# Shaping a nanobody against a VapC toxin

The target was a bacterial VapC family toxin from a type II toxin-antitoxin system.

Target sequence: MKGHAGDAPSRGYLLDTNVVSEARKPRPHPSVQEFLISVSDSHTYISVLTIGELRKGISKLGADPRAHDISLWVDGLIEQYADNILGVDSGIATLWGQLSADRSRPMTDTLLAATAIHHQLTFVTRNIADFRGLSIRIVNPWESIREPG

Starting nanobody sequence: QVQLVESGGGLVQAGDSLRLSCAASGRTLRKRAMGWFRQALGKEREFVAVIGYSGLLTYYTDSVKGRFTISRDNAKNTVYLQMNSLKPEDTAVYYCARARNRLFLFGRQESSYGYWGQGTQVTVSS

Predicted structure:
């Protein structure tokens, strides 16, 4: 993966919510699993925004029995990733403002992109199209060239 | 480098109990899920149980559910498998394993695990 800042190496990966949700499955998509095996644990990160999205999803389940089990899973994720959960600071907010100036885009998507740029991370997501037009390092782990089809 | 050493196997009678231990040497278990697998003679290695780092989340293969209990003591870098009401079909080499990635909280496939012990034999006679 080449960086947009002239070959500076990526410092790791920022995982979008859909990647984290895929890893929860008993049988994750083979290409996603291979990607997660290939990367260093100490260099994978998640955003506080992902925690929020997962909790929002749990809240939308209401009285569904699955909400309790998924909530326990999110608690475990926070505990295991504690050192690698990234917040939004003024540097990220500055980048968010710059990236938002000339195009309407969901705030969450733009904040995730700003987080990746600020920390020199490659953004990992199934939804590359949602980030079209942003100058970020981005990969879709569902589209692995080492395991076609 | 993590080295995992299983102990506690042996020859027992049907209905007996055994407690397997899996100790990490050289390094901590880190914040990773830990699993037990087993391999009977002439068969593929199969998932038995997994426990998350906090100990709150566990899963068991159906054939051991209610009879086996996985637990962990992070202060001792040790994972346990309490096996009650043993049956001849539980005869196997039991392996302890550590997950490759912190996201693999509930991996039931061998590919989710990157470090393996050498195994301990459990033999259950009728």
């Amino acid at each position: 993966m080449k960086g947009h800042a002239g070959d500076a190496p990526s410092r790791g990966y920022l995982l979008d919510t859909n990647v984290v949700s895929e890893a929860r499955k008993p049988r994750p998509h083979p290409s996603v699993q291979e990607f997660l095996i290939s990367v260093s644990d100490s260099h994978t990160y998640i955003s506080v925004l992902t925690i929020g999205e997962l909790r929002k999803g749990i809240s939308k389940l209401g009285a569904d029995p699955r909400a309790h089990d998924i909530s326990l899973w999110v608690d475990g994720l926070i505990e295991q990733y504690a050192d690698n959960i990234l917040g939004v600071d003024s540097g990220i907010a500055t980048l968010w403002g710059q990236l938002s100036a000339d195009r309407s885009r969901p705030m969450t998507d733009t904040l995730l992109a700003a987080t990746a740029i600020h920390h020199q991370l490659t953004f990992v997501t199934r939804n590359i199209a949602d980030f079209r037009g942003l100058s970020i390092r981005i990969v879709n782990p569902w589209e692995s060239i080492r395991e076609p089809g | 480098q993590v080295q995992l050493v299983e102990s506690g196997g042996g020859l027992v009678q049907a209905g007996d109990s055994l407690r397997l231990s899996c100790a990490a040497s050289g390094r901590t278990l880190r914040k990773r899920a830990m699993g037990w697998f087993r391999q009977a003679l002439g068969k593929e290695r199969e998932f038995v149980a997994v426990i998350g780092y906090s100990g709150l989340l566990t899963y068991y293969t159906d054939s051991v559910k209610g009879r086996f209990t996985i637990s962990r003591d992070n202060a001792k870098n040790t994972v346990y498998l309490q096996m009650n009401s043993l049956k001849p079909e539980d005869t196997a080499v039991y392996y302890c394993a550590r997950a490759r990635n912190r996201l693999f909280l509930f991996g039931r496939q061998e590919s989710s695990y990157g470090y393996w012990g050498q195994g301990t034999q459990v033999t259950v006679s009728s």

The site was largely helical, with nonpolar target residues such as Ala23, Leu36, Ile37 and Trp73 alongside polar Gln33, Asp41 and Gln80. The binder engaged it mainly through CDR3, supported by CDR1 and CDR2. Numbering is sequential along each chain and follows no antibody scheme.

All structures and binding effects here were computed, not measured. Each trial mutated the best design so far, called the reference.

## 1. L103M/F106D

In the binder's CDR3, Leu103 sat against target Ala23, Leu36 and Tyr81, and Phe106 against target Trp73. Predicted binding was far weaker, so the starting design remained the reference. No reliable pose emerged. Trading an aromatic ring for a charge may have been costly, but the two effects could not be separated.

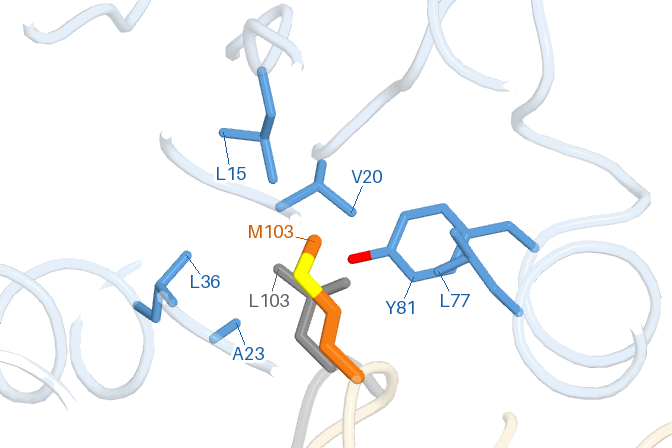
L103M near target Ala23, Leu36 and Tyr81, with the old side chain gray, the new one orange and target residues blue. Only one of the repeated predictions is pictured each time, with dashes for its possible hydrogen bonds; the text follows the consensus of the predictions, so the two can differ.

## 2. S112T

Binder Ser112, in CDR3, hydrogen-bonded to target Gln33. The mutation was predicted to be neutral and was not kept. Threonine only grazed Gln33, suggesting that the serine's bond was worth little.

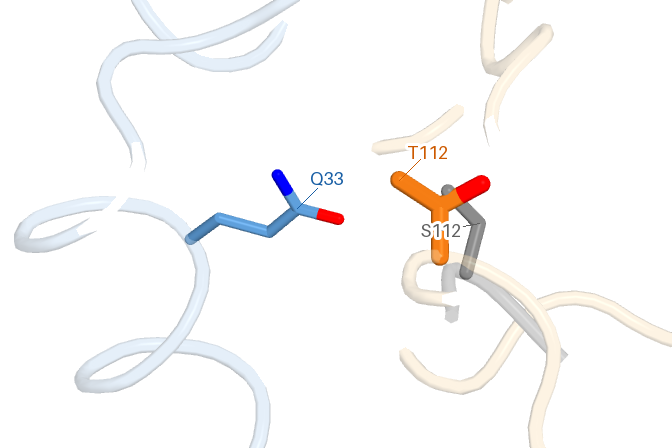
S112T beside target Gln33.

## 3. Y53W/L103F

Binder Tyr53, in CDR2, lay against target Glu79 and Gln80, while Leu103 touched target Ala23, Leu36 and Tyr81. The pair scored below the reference and was dropped. The complex could not be modelled with confidence, so crowding by the larger rings was only a possibility.

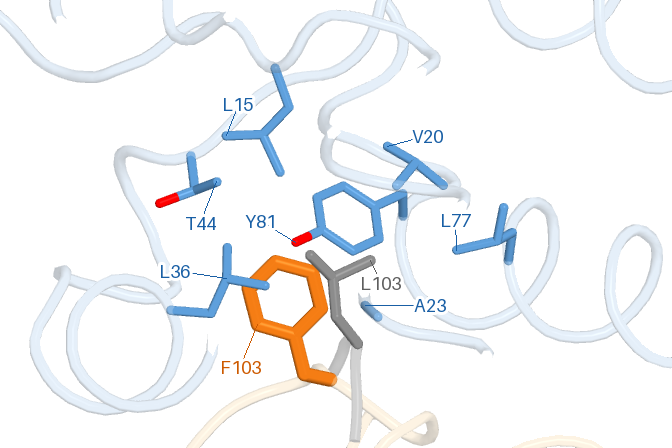
L103F among target Ala23, Leu36 and Tyr81.

## 4. S112Q

Binder Ser112, the hydrogen-bond partner of target Gln33, became glutamine. Predicted affinity increased, and S112Q was carried forward. Glutamine preserved the bond and also packed against Gln33, so its longer reach probably supplied the gain.

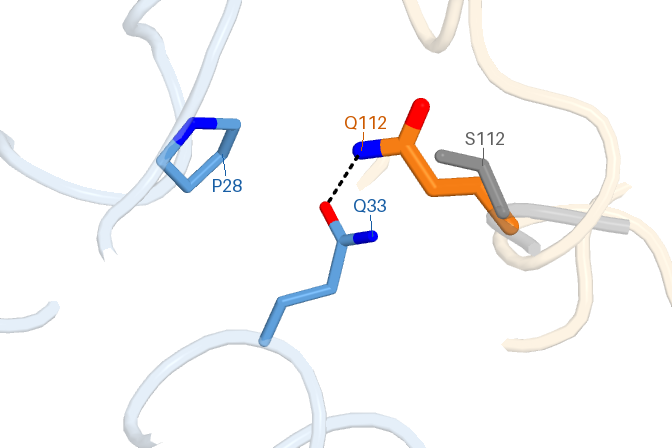
S112Q near target Pro28 and Gln33.

## 5. Q112M

Binder Gln112, which bonded to and rested on target Gln33, became methionine. Predicted binding was essentially unchanged, and glutamine stayed. Methionine leaned on target Pro28 instead, and binder Arg102 lost its salt bridge to target Asp41. Length and packing seemed to matter more at this position than a hydrogen bond.

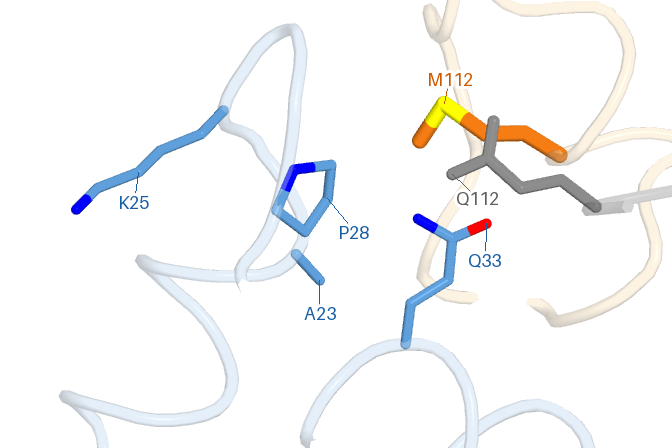
Q112M near target Pro28 and Gln33.

## 6. G52S/R108V

Binder Gly52, in CDR2, brushed target Gln80, and Arg108, in CDR3, rested on target Pro26. This variant scored above the reference and replaced it.

Ser52 made no lasting contact, while Val108 touched target Pro26 and Arg27. Binder Phe106 shifted from target Trp73 to Pro26, and binder Leu56 and Phe104 gained target Leu72 and Gln33, respectively. Removing a positive charge near Arg27 may have helped, although neither mutation was tested alone.

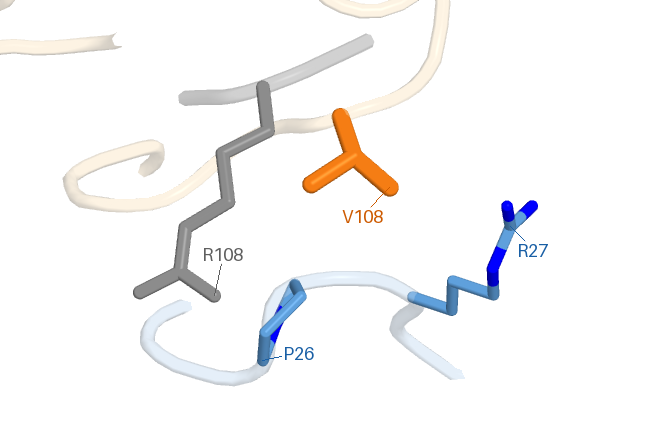
R108V beside target Pro26 and Arg27.

## 7. L56F/N101D

Binder Leu56, in CDR2, touched target Leu72, while Asn101, in CDR3, hydrogen-bonded to the target's Asp41 and Leu36 backbone. The pair was predicted to be strongly deleterious and was discarded. There was no dependable pose to explain why. Chemically, aspartate lacks asparagine's hydrogen-bond donor and could repel Asp41.

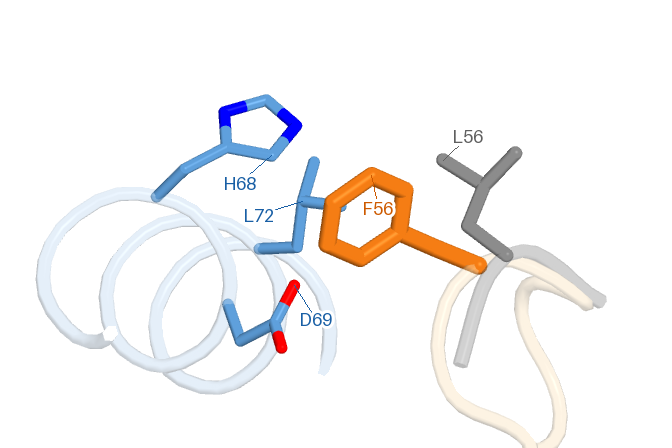
L56F, overlaid on the earlier design's pose, near target His68, Asp69 and Leu72.

## 8. L103M

Binder Leu103, seated against target Ala23, Leu36 and Tyr81, was now changed alone. Predicted affinity decreased, and leucine stayed. Methionine reached target Val20 and Leu77 but left Leu36, and binder Leu56 lost target Leu72. Branched leucine probably fitted this hydrophobic pocket better than a flexible chain did.

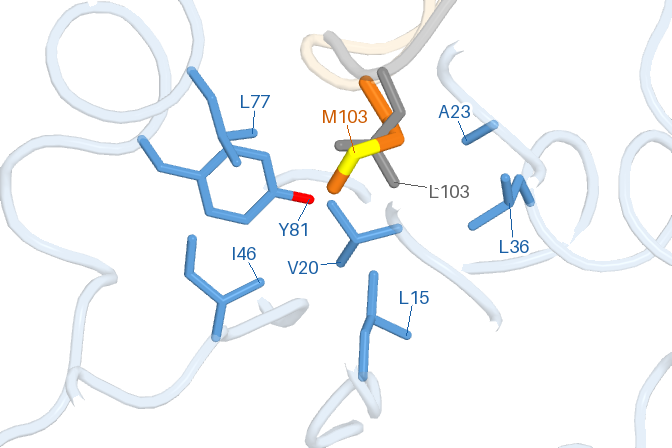
L103M among target Val20, Ala23, Leu36, Leu77 and Tyr81.

## 9. F104W

Binder Phe104, in CDR3, covered target Gln33, Leu36 and Ile37. Tryptophan was expected to hurt binding and was not adopted. It kept the same partners, but binder Phe106 lost target Pro26, suggesting that the larger ring disturbed the loop.

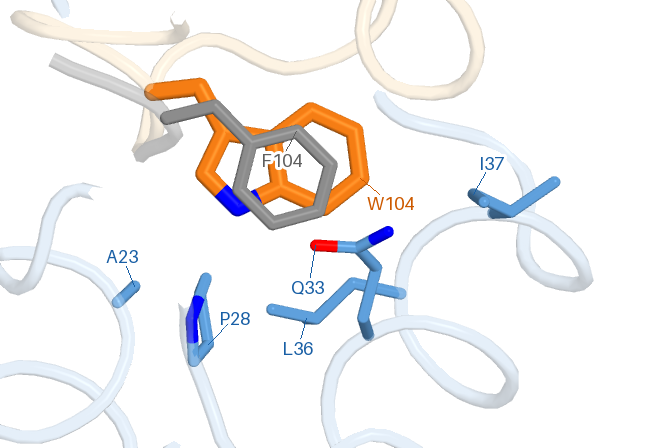
F104W against target Gln33, Leu36 and Ile37.

## 10. L57V/F104N

Binder Leu57, in CDR2, contacted target Asp69, Leu72 and Trp73, while Phe104 lay on target Gln33, Leu36 and Ile37. The variant scored far below the reference, which stood.

Val57 retained only target Asp69, and Asn104 scarcely reached target Ala23. Binder Asn101 and Arg102 also lost hydrogen bonds. Reduced hydrophobic cover at either site, or both, was the likely cause.

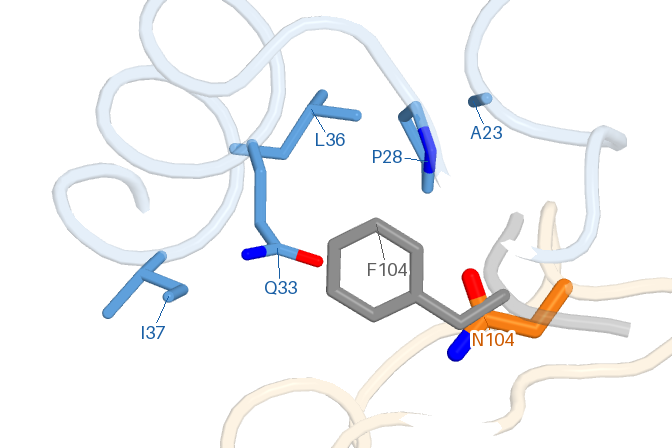
F104N near target Ala23, Leu36 and Ile37.

## 11. S54D/Q112N

Binder Ser54, in CDR2, skimmed target Glu79, while Gln112 bonded to the target's Gln33 and Pro26 backbone. Predicted binding was weaker, and neither mutation was kept.

Asp54 found no steady partner, and Asn112 held only the bond to target Gln33, without packing. The shorter amide, or a new negative charge near Glu79, could have been responsible.

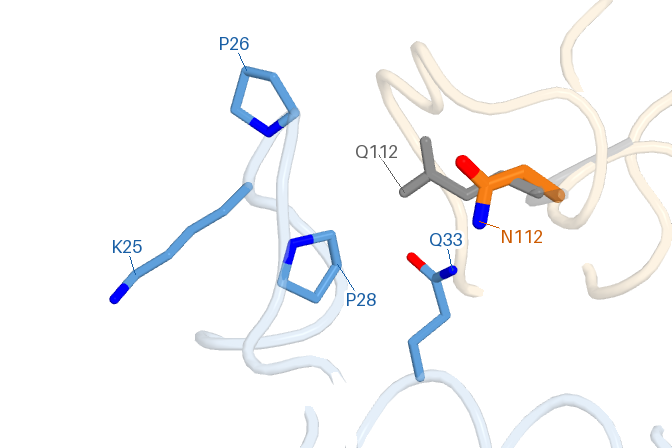
Q112N near target Pro26 and Gln33.

## 12. N101Y

Binder Asn101 linked the target's Leu36 backbone and Asp41 through hydrogen bonds. With tyrosine, predicted affinity decreased sharply, so asparagine remained. The ring lay on target Leu36 and Ile37, but the bonds vanished, as did binder Arg102's salt bridge. Added packing apparently could not replace this polar network.

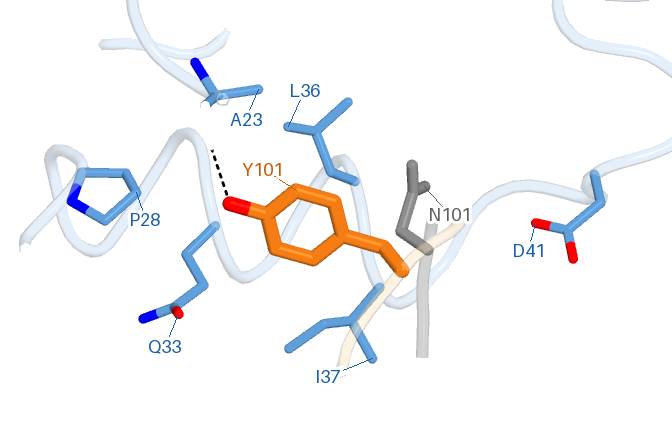
N101Y near target Leu36, Ile37 and Asp41.

## 13. R102I/L103Q

Binder Arg102, in CDR3, formed a salt bridge with target Asp41, hydrogen-bonded to Asp41 and Gln80, and touched Tyr81. Its neighbour Leu103 occupied the hydrophobic pocket. Predicted binding was much weaker, and the pair was rejected.

Ile102 touched target Thr44, Gln80 and Tyr81 but lost Asp41, while Gln103 kept only target Leu36. Both the lost charge pair and a polar group at the pocket plausibly contributed.

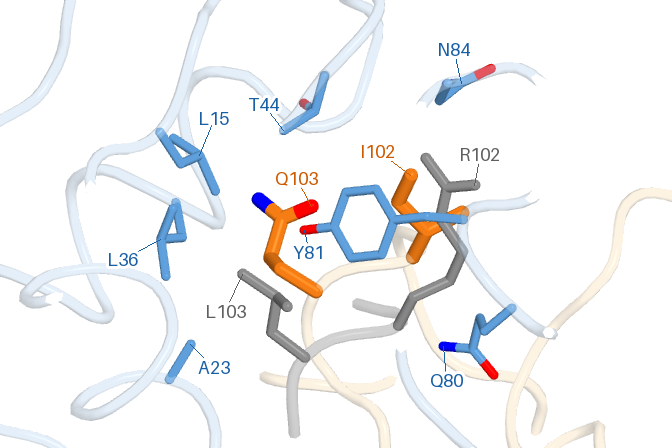
R102I/L103Q near target Leu36, Thr44, Gln80 and Tyr81.

## 14. Y53R

Binder Tyr53 rested on target Glu79 and Gln80. Arginine was predicted to be highly deleterious, and tyrosine stayed.

Arg53 kept both partners and bonded to the target's Gln80 backbone, but formed no salt bridge with Glu79. Binder Lys31 and Arg102 each lost an interaction with Gln80, and binder Phe106 left target Pro26. These wider losses may have outweighed the new bond.

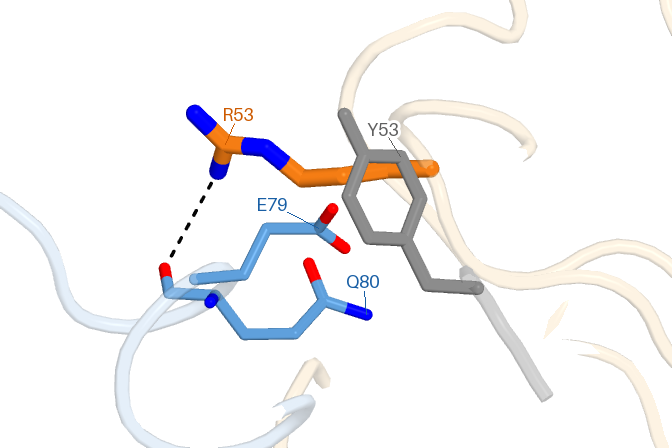
Y53R beside target Glu79 and Gln80.

## 15. F106Y

Binder Phe106 lay against target Pro26. The tyrosine variant scored below the reference and was set aside. Its ring still met Pro26, so local contacts did not explain the result. Binder Arg102 lost its bond to the target's Gln80 backbone, hinting at an indirect cost of the hydroxyl.

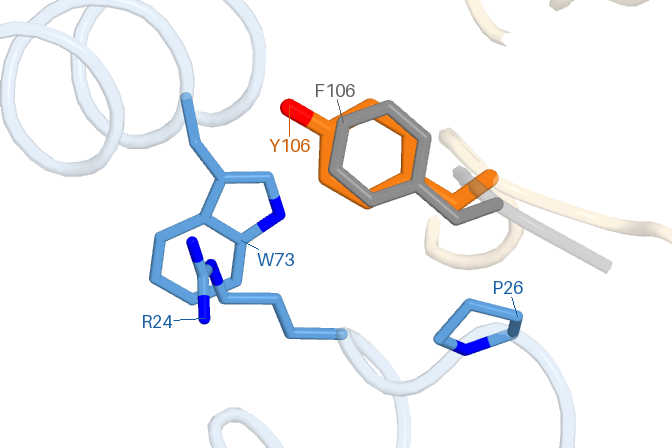
F106Y near target Arg24, Pro26 and Trp73.

## 16. F104Y/G107N

In the binder's CDR3, Phe104 covered target Gln33, Leu36 and Ile37, and Gly107 lightly touched target Pro26. The pair was expected to hurt binding and was dropped.

Asn107 bonded to the target backbone at Ala23 and Lys25, but Tyr104 held only target Leu36, and binder Phe106 lost Pro26. The new bonds seemingly did not repay the lost packing.

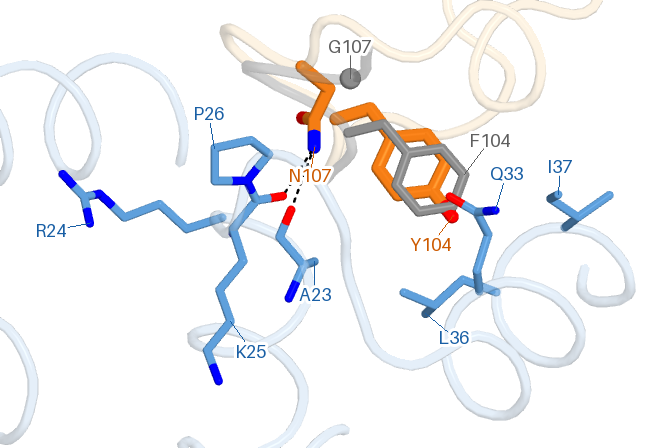
F104Y/G107N near target Ala23, Lys25, Leu36 and Ile37.

## 17. L105I/Q109E

In the binder's CDR3, Leu105 touched target Trp73, and Gln109 touched target Arg27. Predicted affinity increased greatly, and this variant became the reference.

Glu109 formed a salt bridge with target Arg27 and a hydrogen bond with Gln33. Ile105 kept target Trp73 and added Arg24, which binder Phe106 also reached. Charge pairing was a plausible reason, but the new packing may have shared the credit.

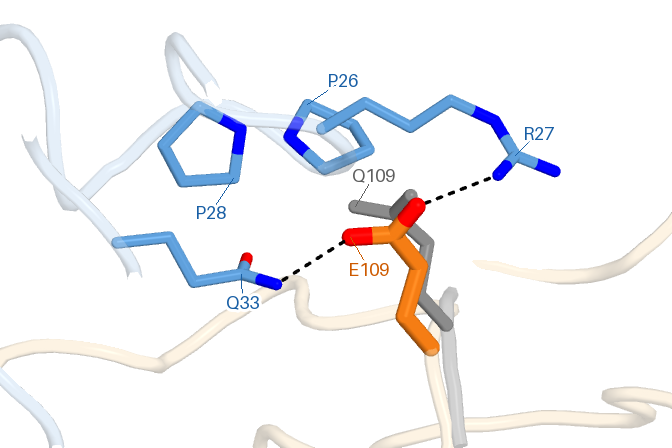
Q109E near target Arg27 and Gln33.

## 18. T58I/V108Q

Binder Thr58, in CDR2, had no stable target contact, while Val108 packed against target Pro26 and Arg27 and shared a backbone hydrogen bond with Pro26. The pair scored far below the reference and was not kept.

Ile58 likewise lacked a partner, and Gln108 retained only the packing on target Pro26. Binder Tyr59 also lost Pro26. A looser hold on this target loop was a likely cause, though an indirect effect of Ile58 remained possible.

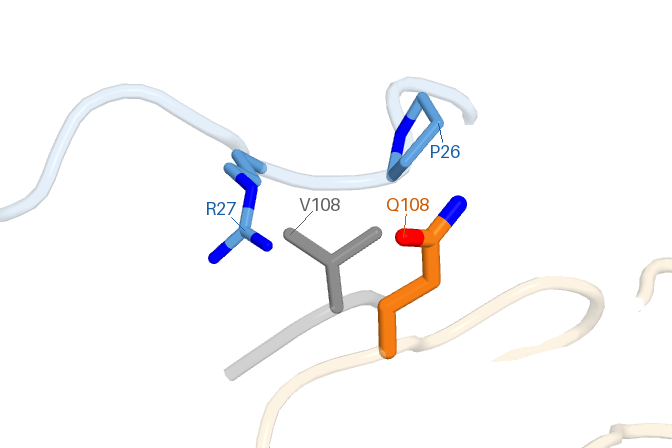
V108Q beside target Pro26 and Arg27.

## What this target wants from a binder

The best design came from trial 17. It carried G52S/L105I/R108V/Q109E/S112Q and scored far above the start, with a confidently modelled interface.

Final sequence: QVQLVESGGGLVQAGDSLRLSCAASGRTLRKRAMGWFRQALGKEREFVAVISYSGLLTYYTDSVKGRFTISRDNAKNTVYLQMNSLKPEDTAVYYCARARNRLFIFGVEESQYGYWGQGTQVTVSS

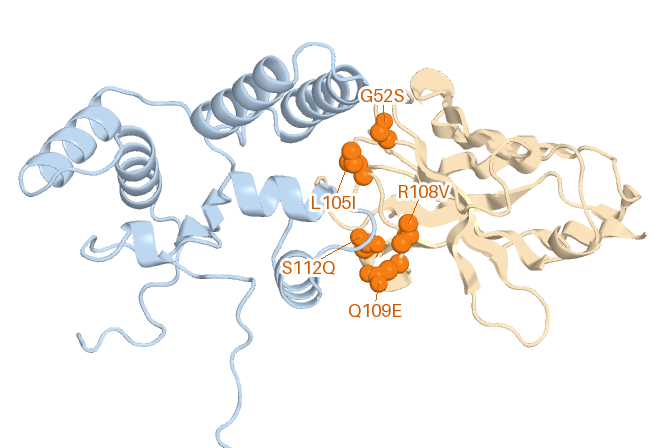
The final complex, with the target pale blue, the binder pale orange and side chains that differ from the start as orange spheres.

The predictions favored a CDR3 core of binder Asn101 and Arg102 bonding to target Asp41, with binder Leu103 and Phe104 covering the nonpolar surface around target Leu36. They also favored keeping binder Tyr53 and Phe106, and a long side chain, glutamine or methionine, at position 112.

Paired mutations supported, less directly, branched hydrophobic residues at binder positions 57, 105 and 108, and glutamate at 109 facing target Arg27.

The predictions argued against larger or more polar residues at binder positions 103, 104 and 106, arginine at 53, and disruption of the hydrogen bonds at 101 and 102. New contacts seldom paid when they displaced these core interactions.